The binder covers a mostly helical patch on a hydrogenase maturation protease from Planctomycetaceae. Two helical stretches present leucine and threonine side chains, bordered by polar and acidic residues. The structures and outcomes described here all come from computation, and none has been checked in the laboratory.

Target sequence: MSEIRKQSRQPTMLIAGLGSSHGDDQFGWEVIDRLQGCDVRLKKITHSQALLNHLDTITHLIICDANSETSHEPGEIACYTWPQLPELQRIPASSHASSLTGTLELATETFPDLMKIHIWTVTGKNWEPLSSMSPQVLSAAKDVAELLQRNEIEPHTRGLQNPQFNRVGEFDA

Starting binder: SERRRRLIKKALQLLRAYQRGDLPSIEAVVRELMAEFSLSKVAVVARFVLSQGGEDSRQARFLRELLAEVRRRIAAGEDDDAD

This is the structural model for those sequences.
Amino acid sequence: MSEIRKQSRQPTMLIAGLGSSHGDDQFGWEVIDRLQGCDVRLKKITHSQALLNHLDTITHLIICDANSETSHEPGEIACYTWPQLPELQRIPASSHASSLTGTLELATETFPDLMKIHIWTVTGKNWEPLSSMSPQVLSAAKDVAELLQRNEIEPHTRGLQNPQFNRVGEFDA
Amino acid sequence: SERRRRLIKKALQLLRAYQRGDLPSIEAVVRELMAEFSLSKVAVVARFVLSQGGEDSRQARFLRELLAEVRRRIAAGEDDDAD
Repeated sequence: MSEIRKQSRQPTMLIAGLGSSHGDDQFGWEVIDRLQGCDVRLKKITHSQALLNHLDTITHLIICDANSETSHEPGEIACYTWPQLPELQRIPASSHASSLTGTLELATETFPDLMKIHIWTVTGKNWEPLSSMSPQVLSAAKDVAELLQRNEIEPHTRGLQNPQFNRVGEFDA
Repeated sequence: SERRRRLIKKALQLLRAYQRGDLPSIEAVVRELMAEFSLSKVAVVARFVLSQGGEDSRQARFLRELLAEVRRRIAAGEDDDAD
């Protein structure tokens, strides 16, 4: 393990949208759609265990997922750093959050290159099959995609390329 | 590494057996896990599988009992995680 960490690997980012086609559960998939074209690896998944097939060489994992947190308003965004999970996600086995927790525990034990795991959530209220996202959740997906581009993807991309390139001494992402 | 990939493969194999309630297959995969991997790795795999549902099932009870035994052995200093 330590010998693998000594390899001079560049940071590699995966952004995964966990969701389905049902109402506000489309949030994670919508974030991914809005990130198409960015120079990072993007995945839409339906179940958290699918992450385990995509984590080889990944150092930075970002997960976007809707939940039904009753203490939040619909459309409310939160960001958590693993392993600092919300109390809802500590409820064992009986919720979607428990599934993600178990998957991330296994991932951190088996993928030594993982250094940073963020979970972006939105509170949804509409889960009707094949229905559209609520306006609040759609707006949240737009906001999260923009935040990820500005705060995660742009710095990551700059770190992969020589940021000093402009003859006037200024670098714009 | 290949050892890491085998752990993930076994974890998913265990999950599939668990989801169908196949106790003989669960026992076989657990035996394979314990033969190849540290007690700490076996514990994390069992927690992963339990987190996917089925809390009141016979297979969940089997895995919780496994976890209790694994935790007891780790507390007794039996963990040989040299990966």

The binder meets this patch with its first and third helices. Each round alters the working design, the best binder so far, and is judged against it.

## Round 1

The changes are p.Arg5Tyr and p.Gly53Met. Binder Arg5 grazes target Asp56, and Gly53, in a loop, grazes target Ala93. The variant ranks lower and is set aside. Tyr5 hydrogen-bonds to Asp56, while Met53 finds no lasting partner. The new bond may not repay the loss of a favorable charge or a flexible glycine.

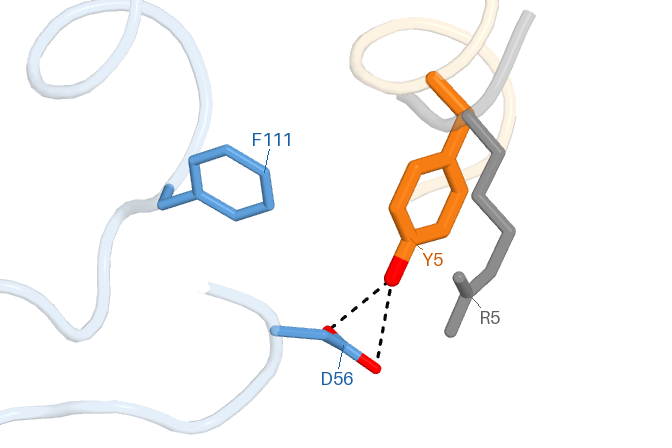
p.Arg5Tyr near target Asp56 and Phe111, with the old side chain gray, the new orange and target residues blue. In every panel, a dashed line is a polar contact in that particular model; some don't hold up in repeat predictions, and the text doesn't count them.

## Round 2

Next come p.Ser51Asp and p.Gln52Tyr, on the third helix. Ser51 lies lightly against the target around Ser99 and Gly102, and binder Gln52 hydrogen-bonds to Ser99. Predicted binding is far weaker. No reliable complex emerges, perhaps because this close approach cannot accommodate a carboxylate and a bulky ring.

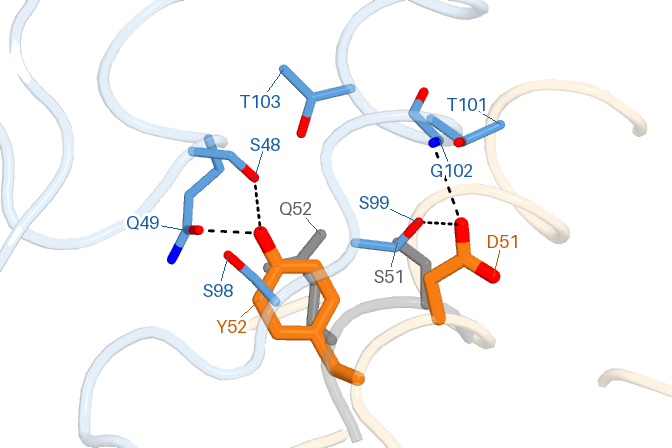
p.Ser51Asp and p.Gln52Tyr near target Gln49, Ser99, Gly102 and Thr103.

## Round 3

This round pairs p.Ala11Val with p.Val44Ala. Ala11 skims target Leu106, while Val44 rests against target Glu105, Leu106 and Glu109. The rank is essentially unchanged, and neither change is kept. Val11 brushes target Leu52 and Leu106, Ala44 makes only light contact, and the first helix loses some packing. New polar bonds from binder Lys41 and Arg47 to target Glu109 may compensate.

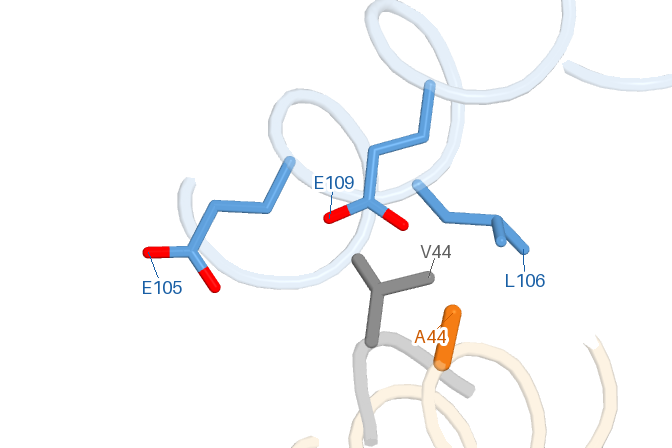
p.Val44Ala beside target Glu105, Leu106 and Glu109.

## Round 4

Here p.Val44Pro replaces the same valine, and p.Leu50Gln replaces a leucine just reaching target Ala93. The pair ranks lower. Pro44 retains only target Glu109, Gln50 has no stable contact, and the salt bridge from binder Arg47 to target Glu105 disappears, along with some first-helix packing. Proline, lacking a backbone NH, may distort the third helix.

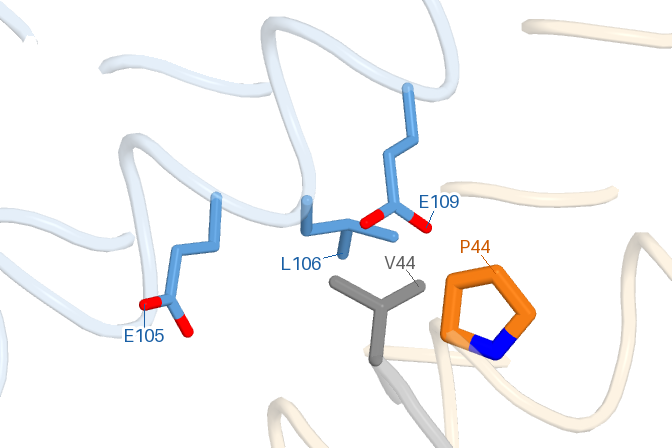
p.Val44Pro with target Glu105, Leu106 and Glu109.

## Round 5

With p.Ala11Gly comes p.Phe48Lys. Ala11 has only its light touch on target Leu106, whereas binder Phe48 nestles among target Gln49, Leu52, Gly102, Thr103 and Leu106. The variant is predicted to bind far more weakly, and its placement on the target is uncertain. Burying a charge in this largely nonpolar site would be costly, and glycine may also loosen the first helix.

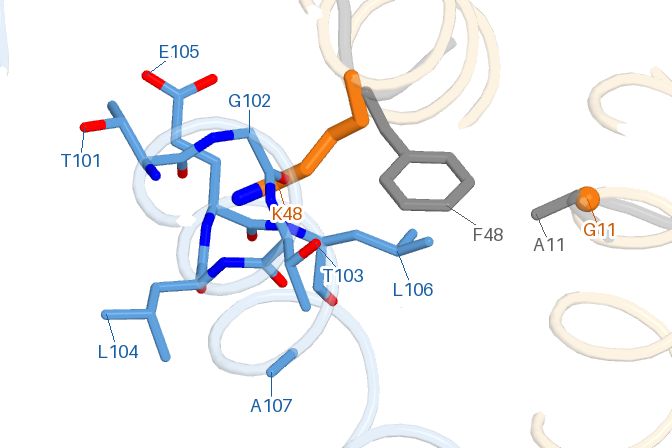
p.Phe48Lys and p.Ala11Gly, overlaid on the earlier design's pose, near target Gly102, Thr103 and Leu106.

## Round 6

A single change, p.Ser25Gly, affects a second-helix residue with no lasting target contact. The rank holds about level, and the working design keeps serine. Gly25 is equally uninvolved, which probably explains the indifference.

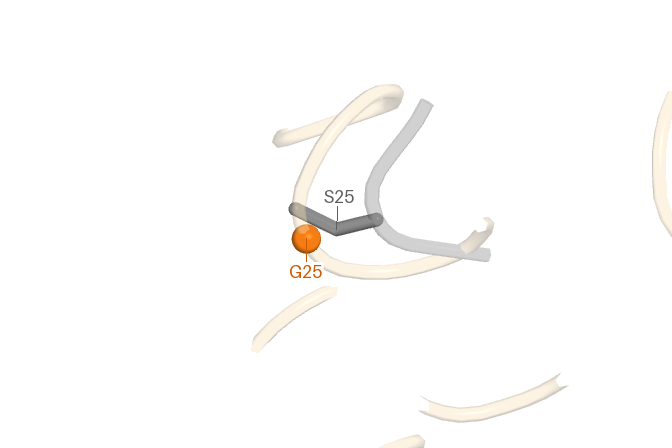
p.Ser25Gly, with no target residue close enough to show.

## Round 7

The change p.Arg4Ala shortens a well-connected side chain on the first helix. Arg4 forms a salt bridge with target Asp56, hydrogen-bonds to the backbone of target Thr110, and lies against Thr110, Phe111 and Pro112. The variant ranks higher and becomes the working design.

Ala4 simply sits against Thr110, so the contacts alone do not explain the gain. Ordering and desolvating a long arginine may cost more than its bonds return, while alanine is compact and favors a helix.

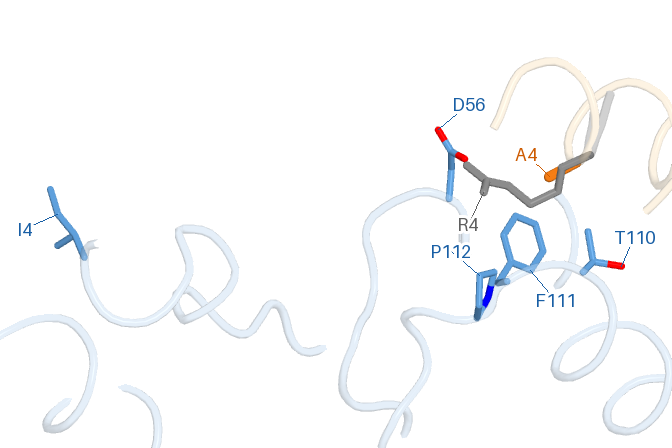
p.Arg4Ala near target Asp56, Thr110, Phe111 and Pro112.

## Round 8

Now p.Ala4Glu replaces that alanine against target Thr110, and p.Leu15Gly removes a side chain resting on target Gln49. Together they rank much lower. Glu4 only skims target Thr110 and Pro112, Gly15 loses contact, and binder Gln52 gives up contacts with target Ser99. Both an acid near target Asp56 and a glycine within the helix could contribute.

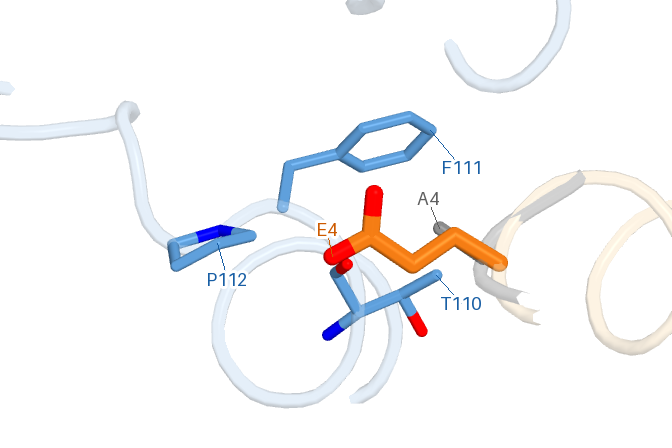
p.Ala4Glu beside target Thr110, Phe111 and Pro112.

## Round 9

The changes p.Leu15Val and p.Arg47Lys alter the leucine on target Gln49 and the arginine paired with target Glu105. Binding is predicted to be weaker. Lys47 preserves the salt bridge, but Val15 scarcely reaches Gln49, and binder Leu12 loses it too. Leucine's reach seems useful, although lysine may share the responsibility.

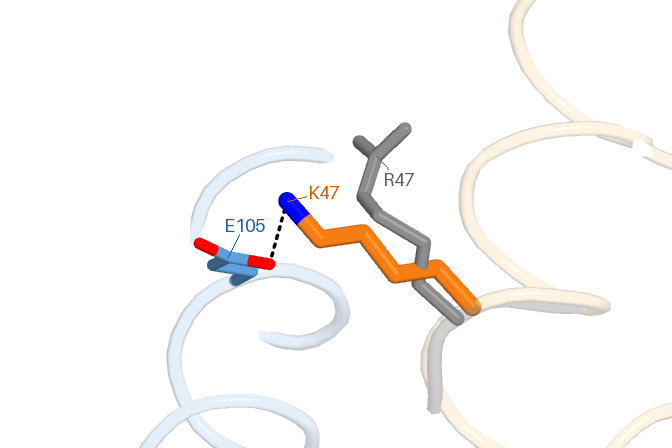
p.Arg47Lys facing target Glu105.

## Round 10

In the working design, binder Gln52 hydrogen-bonds to the target's Ser99 backbone and to Thr103. The change p.Gln52Leu, made alone, ranks lower. The leucine leans on target Gln49 and forms neither bond. Because the two side chains are similar in size, the loss probably reflects the missing amide.

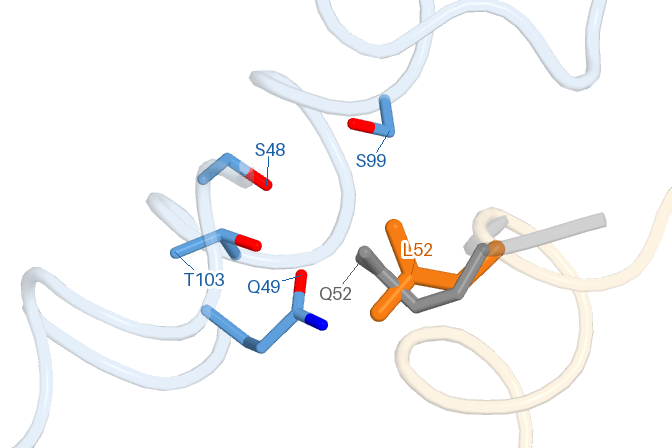
p.Gln52Leu among target Ser48, Gln49, Ser99 and Thr103.

## Round 11

The changes p.Met34Glu and p.Gln59Glu fall on the second and fourth helices, where neither original residue holds on to the target. This variant is predicted to bind more tightly, and both changes join the working design. The glutamates make no lasting target contact either, so contacts offer no explanation. An effect on the binder's fold or overall charge is possible, and neither change can be credited alone.

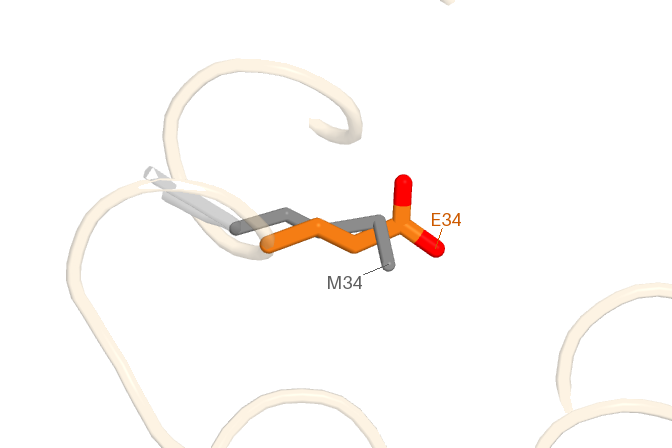
p.Met34Glu, with no target residue near enough to draw.

## Round 12

This round combines p.Lys41Leu with p.Phe48Tyr. Binder Lys41 now forms a salt bridge with target Glu109, and Phe48 occupies its site beside target Leu52 and Leu106. The result ranks far lower. Leu41 only brushes Glu109, Tyr48 loses target Gln49 and Gly102, and binder Leu15 and Val44 also shed contacts. The lost charge pair and a poorly accommodated hydroxyl are both plausible causes.

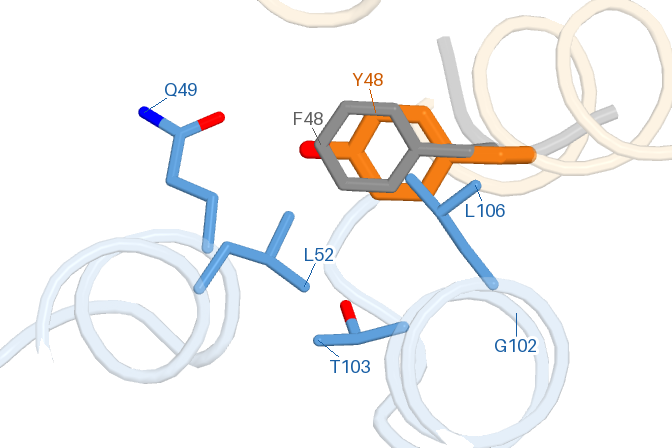
p.Phe48Tyr among target Gln49, Leu52, Gly102, Thr103 and Leu106.

## Round 13

The changes p.Val44Asn and p.Arg47Asp face the target's acidic edge, where Val44 lies against Glu105, Leu106 and Glu109, and Arg47 pairs with Glu105. Much weaker binding is predicted. Asn44 hydrogen-bonds to Glu109 but leaves Glu105 and Leu106, Asp47 has no partner, and binder Phe48 slips from target Gly102. Charge repulsion and lost nonpolar contact probably outweigh the new bond.

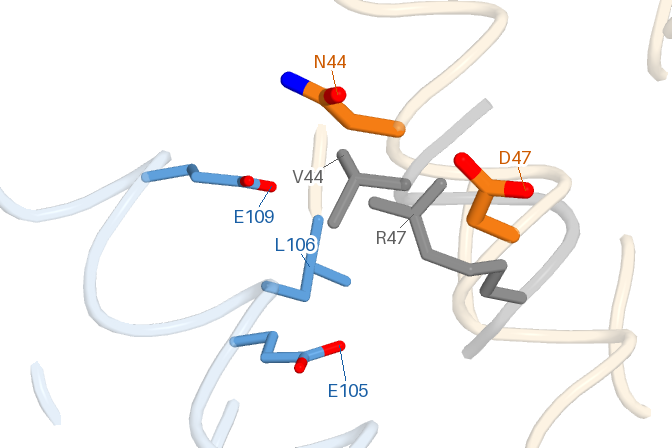
p.Val44Asn and p.Arg47Asp opposite target Glu105, Leu106 and Glu109.

## Round 14

Here p.Ala4Trp, replacing the alanine against target Thr110 and Phe111, accompanies p.Phe48Tyr at the ring beside target Leu106. The rank falls sharply. Trp4 extends its contacts to target Asp56, yet Tyr48 and binder Leu15 both lose target Gln49. The same losses occur in round 12, which points toward the tyrosine, though tryptophan's bulk may also matter.

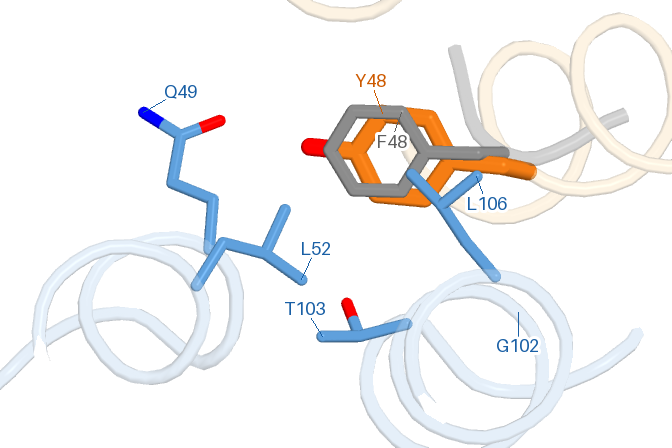
p.Phe48Tyr with target Gln49, Leu52, Gly102, Thr103 and Leu106.

## Round 15

The pair p.Ser51Gly and p.Gln52Arg replaces the serine skimming target Ser98 to Thr103 and the glutamine bonded to Ser99 and Thr103. It ranks much lower. Gly51 only grazes Ser99, and Arg52 forms a salt bridge with target Glu87, outside the original patch. The binder seems to shift, with the new charge pair a poor substitute for glutamine's bonds.

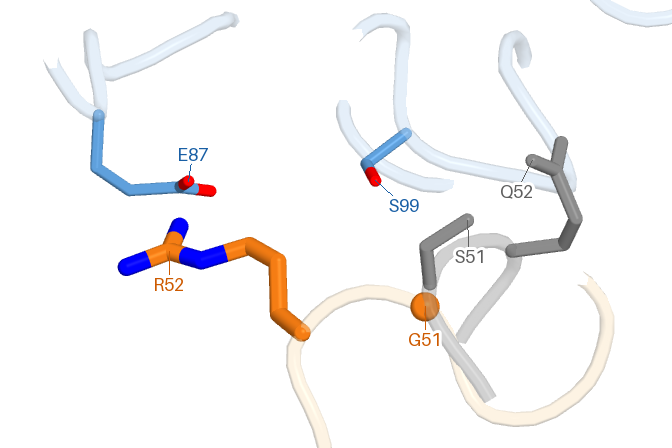
p.Ser51Gly and p.Gln52Arg near target Glu87 and Ser99, with the old binder overlaid on the new pose.

## Round 16

The changes are p.Leu7Trp and p.Gln52His. Leu7 rests on target Thr110, and binder Gln52 bridges target Ser99 and Thr103. The variant is expected to bind far more weakly. Trp7 spreads over target Leu106, Glu109 and Thr110, His52 hydrogen-bonds to target Gln49, and binder Ser51 gains a backbone bond to Ser99. These additions apparently fail to offset the loss of glutamine's bonds or possible crowding by tryptophan.

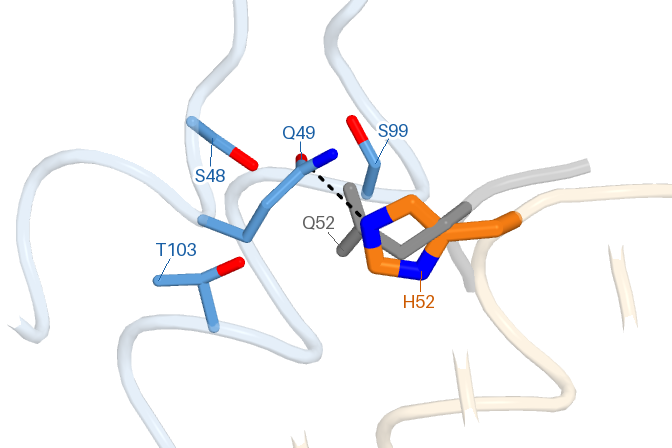
p.Gln52His among target Ser48, Gln49, Ser99 and Thr103.

## Round 17

The changes p.Leu7Gln and p.Phe48Leu alter the leucine on target Thr110 and the ring between target Leu52 and Leu106. This combination ranks far lower, with no dependable binding arrangement. Leucine may underfill the aromatic site while glutamine weakens a nonpolar contact, but their effects cannot be separated.

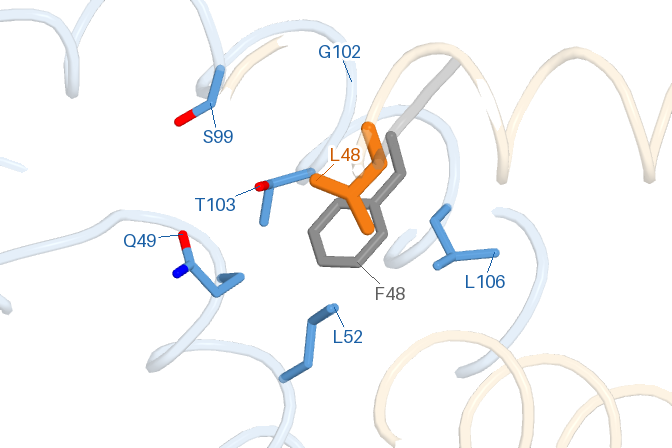
p.Phe48Leu near target Gln49, Leu52, Gly102, Thr103 and Leu106.

## What the predictions favor

The best design is that of round 11, carrying p.Arg4Ala, p.Met34Glu and p.Gln59Glu. It ranks far higher than the starting binder, and its interface is predicted with confidence.

Final binder: SERARRLIKKALQLLRAYQRGDLPSIEAVVRELEAEFSLSKVAVVARFVLSQGGEDSREARFLRELLAEVRRRIAAGEDDDAD

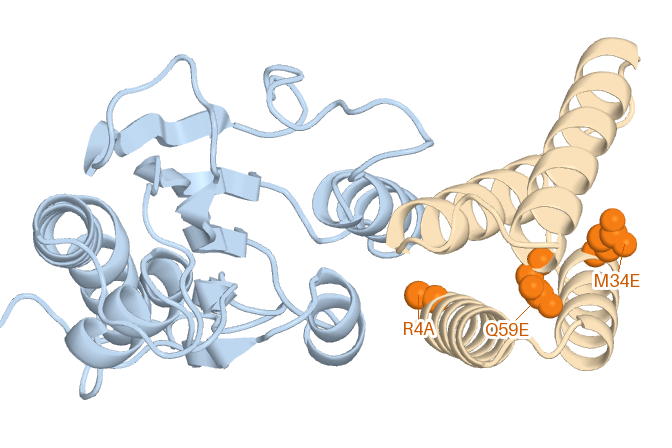
The final complex, with the target pale blue, the binder pale orange and the changed side chains as orange spheres.

The predictions favor a nonpolar center, with binder Phe48 and Ile8 covering target Leu52 and Leu106, supported by binder Leu7, Leu15 and Val44. Every replacement of Phe48 accompanies a large loss, although none is made alone. Binder position 52 favors glutamine, whose amide reaches target Ser99 and Thr103, and position 4 does best with a small alanine against target Thr110 and Phe111.

Around this center, positive side chains suit the target's acids: binder Arg5 pairs with Asp56, Lys41 with Glu109, and Arg47 with Glu105. Added acids are favored only away from the interface, at binder positions 34 and 59 together. The results argue against acids facing the target's acidic rim, proline or glycine in the contacting helices, and bulky replacements that add contacts while disturbing the existing fit.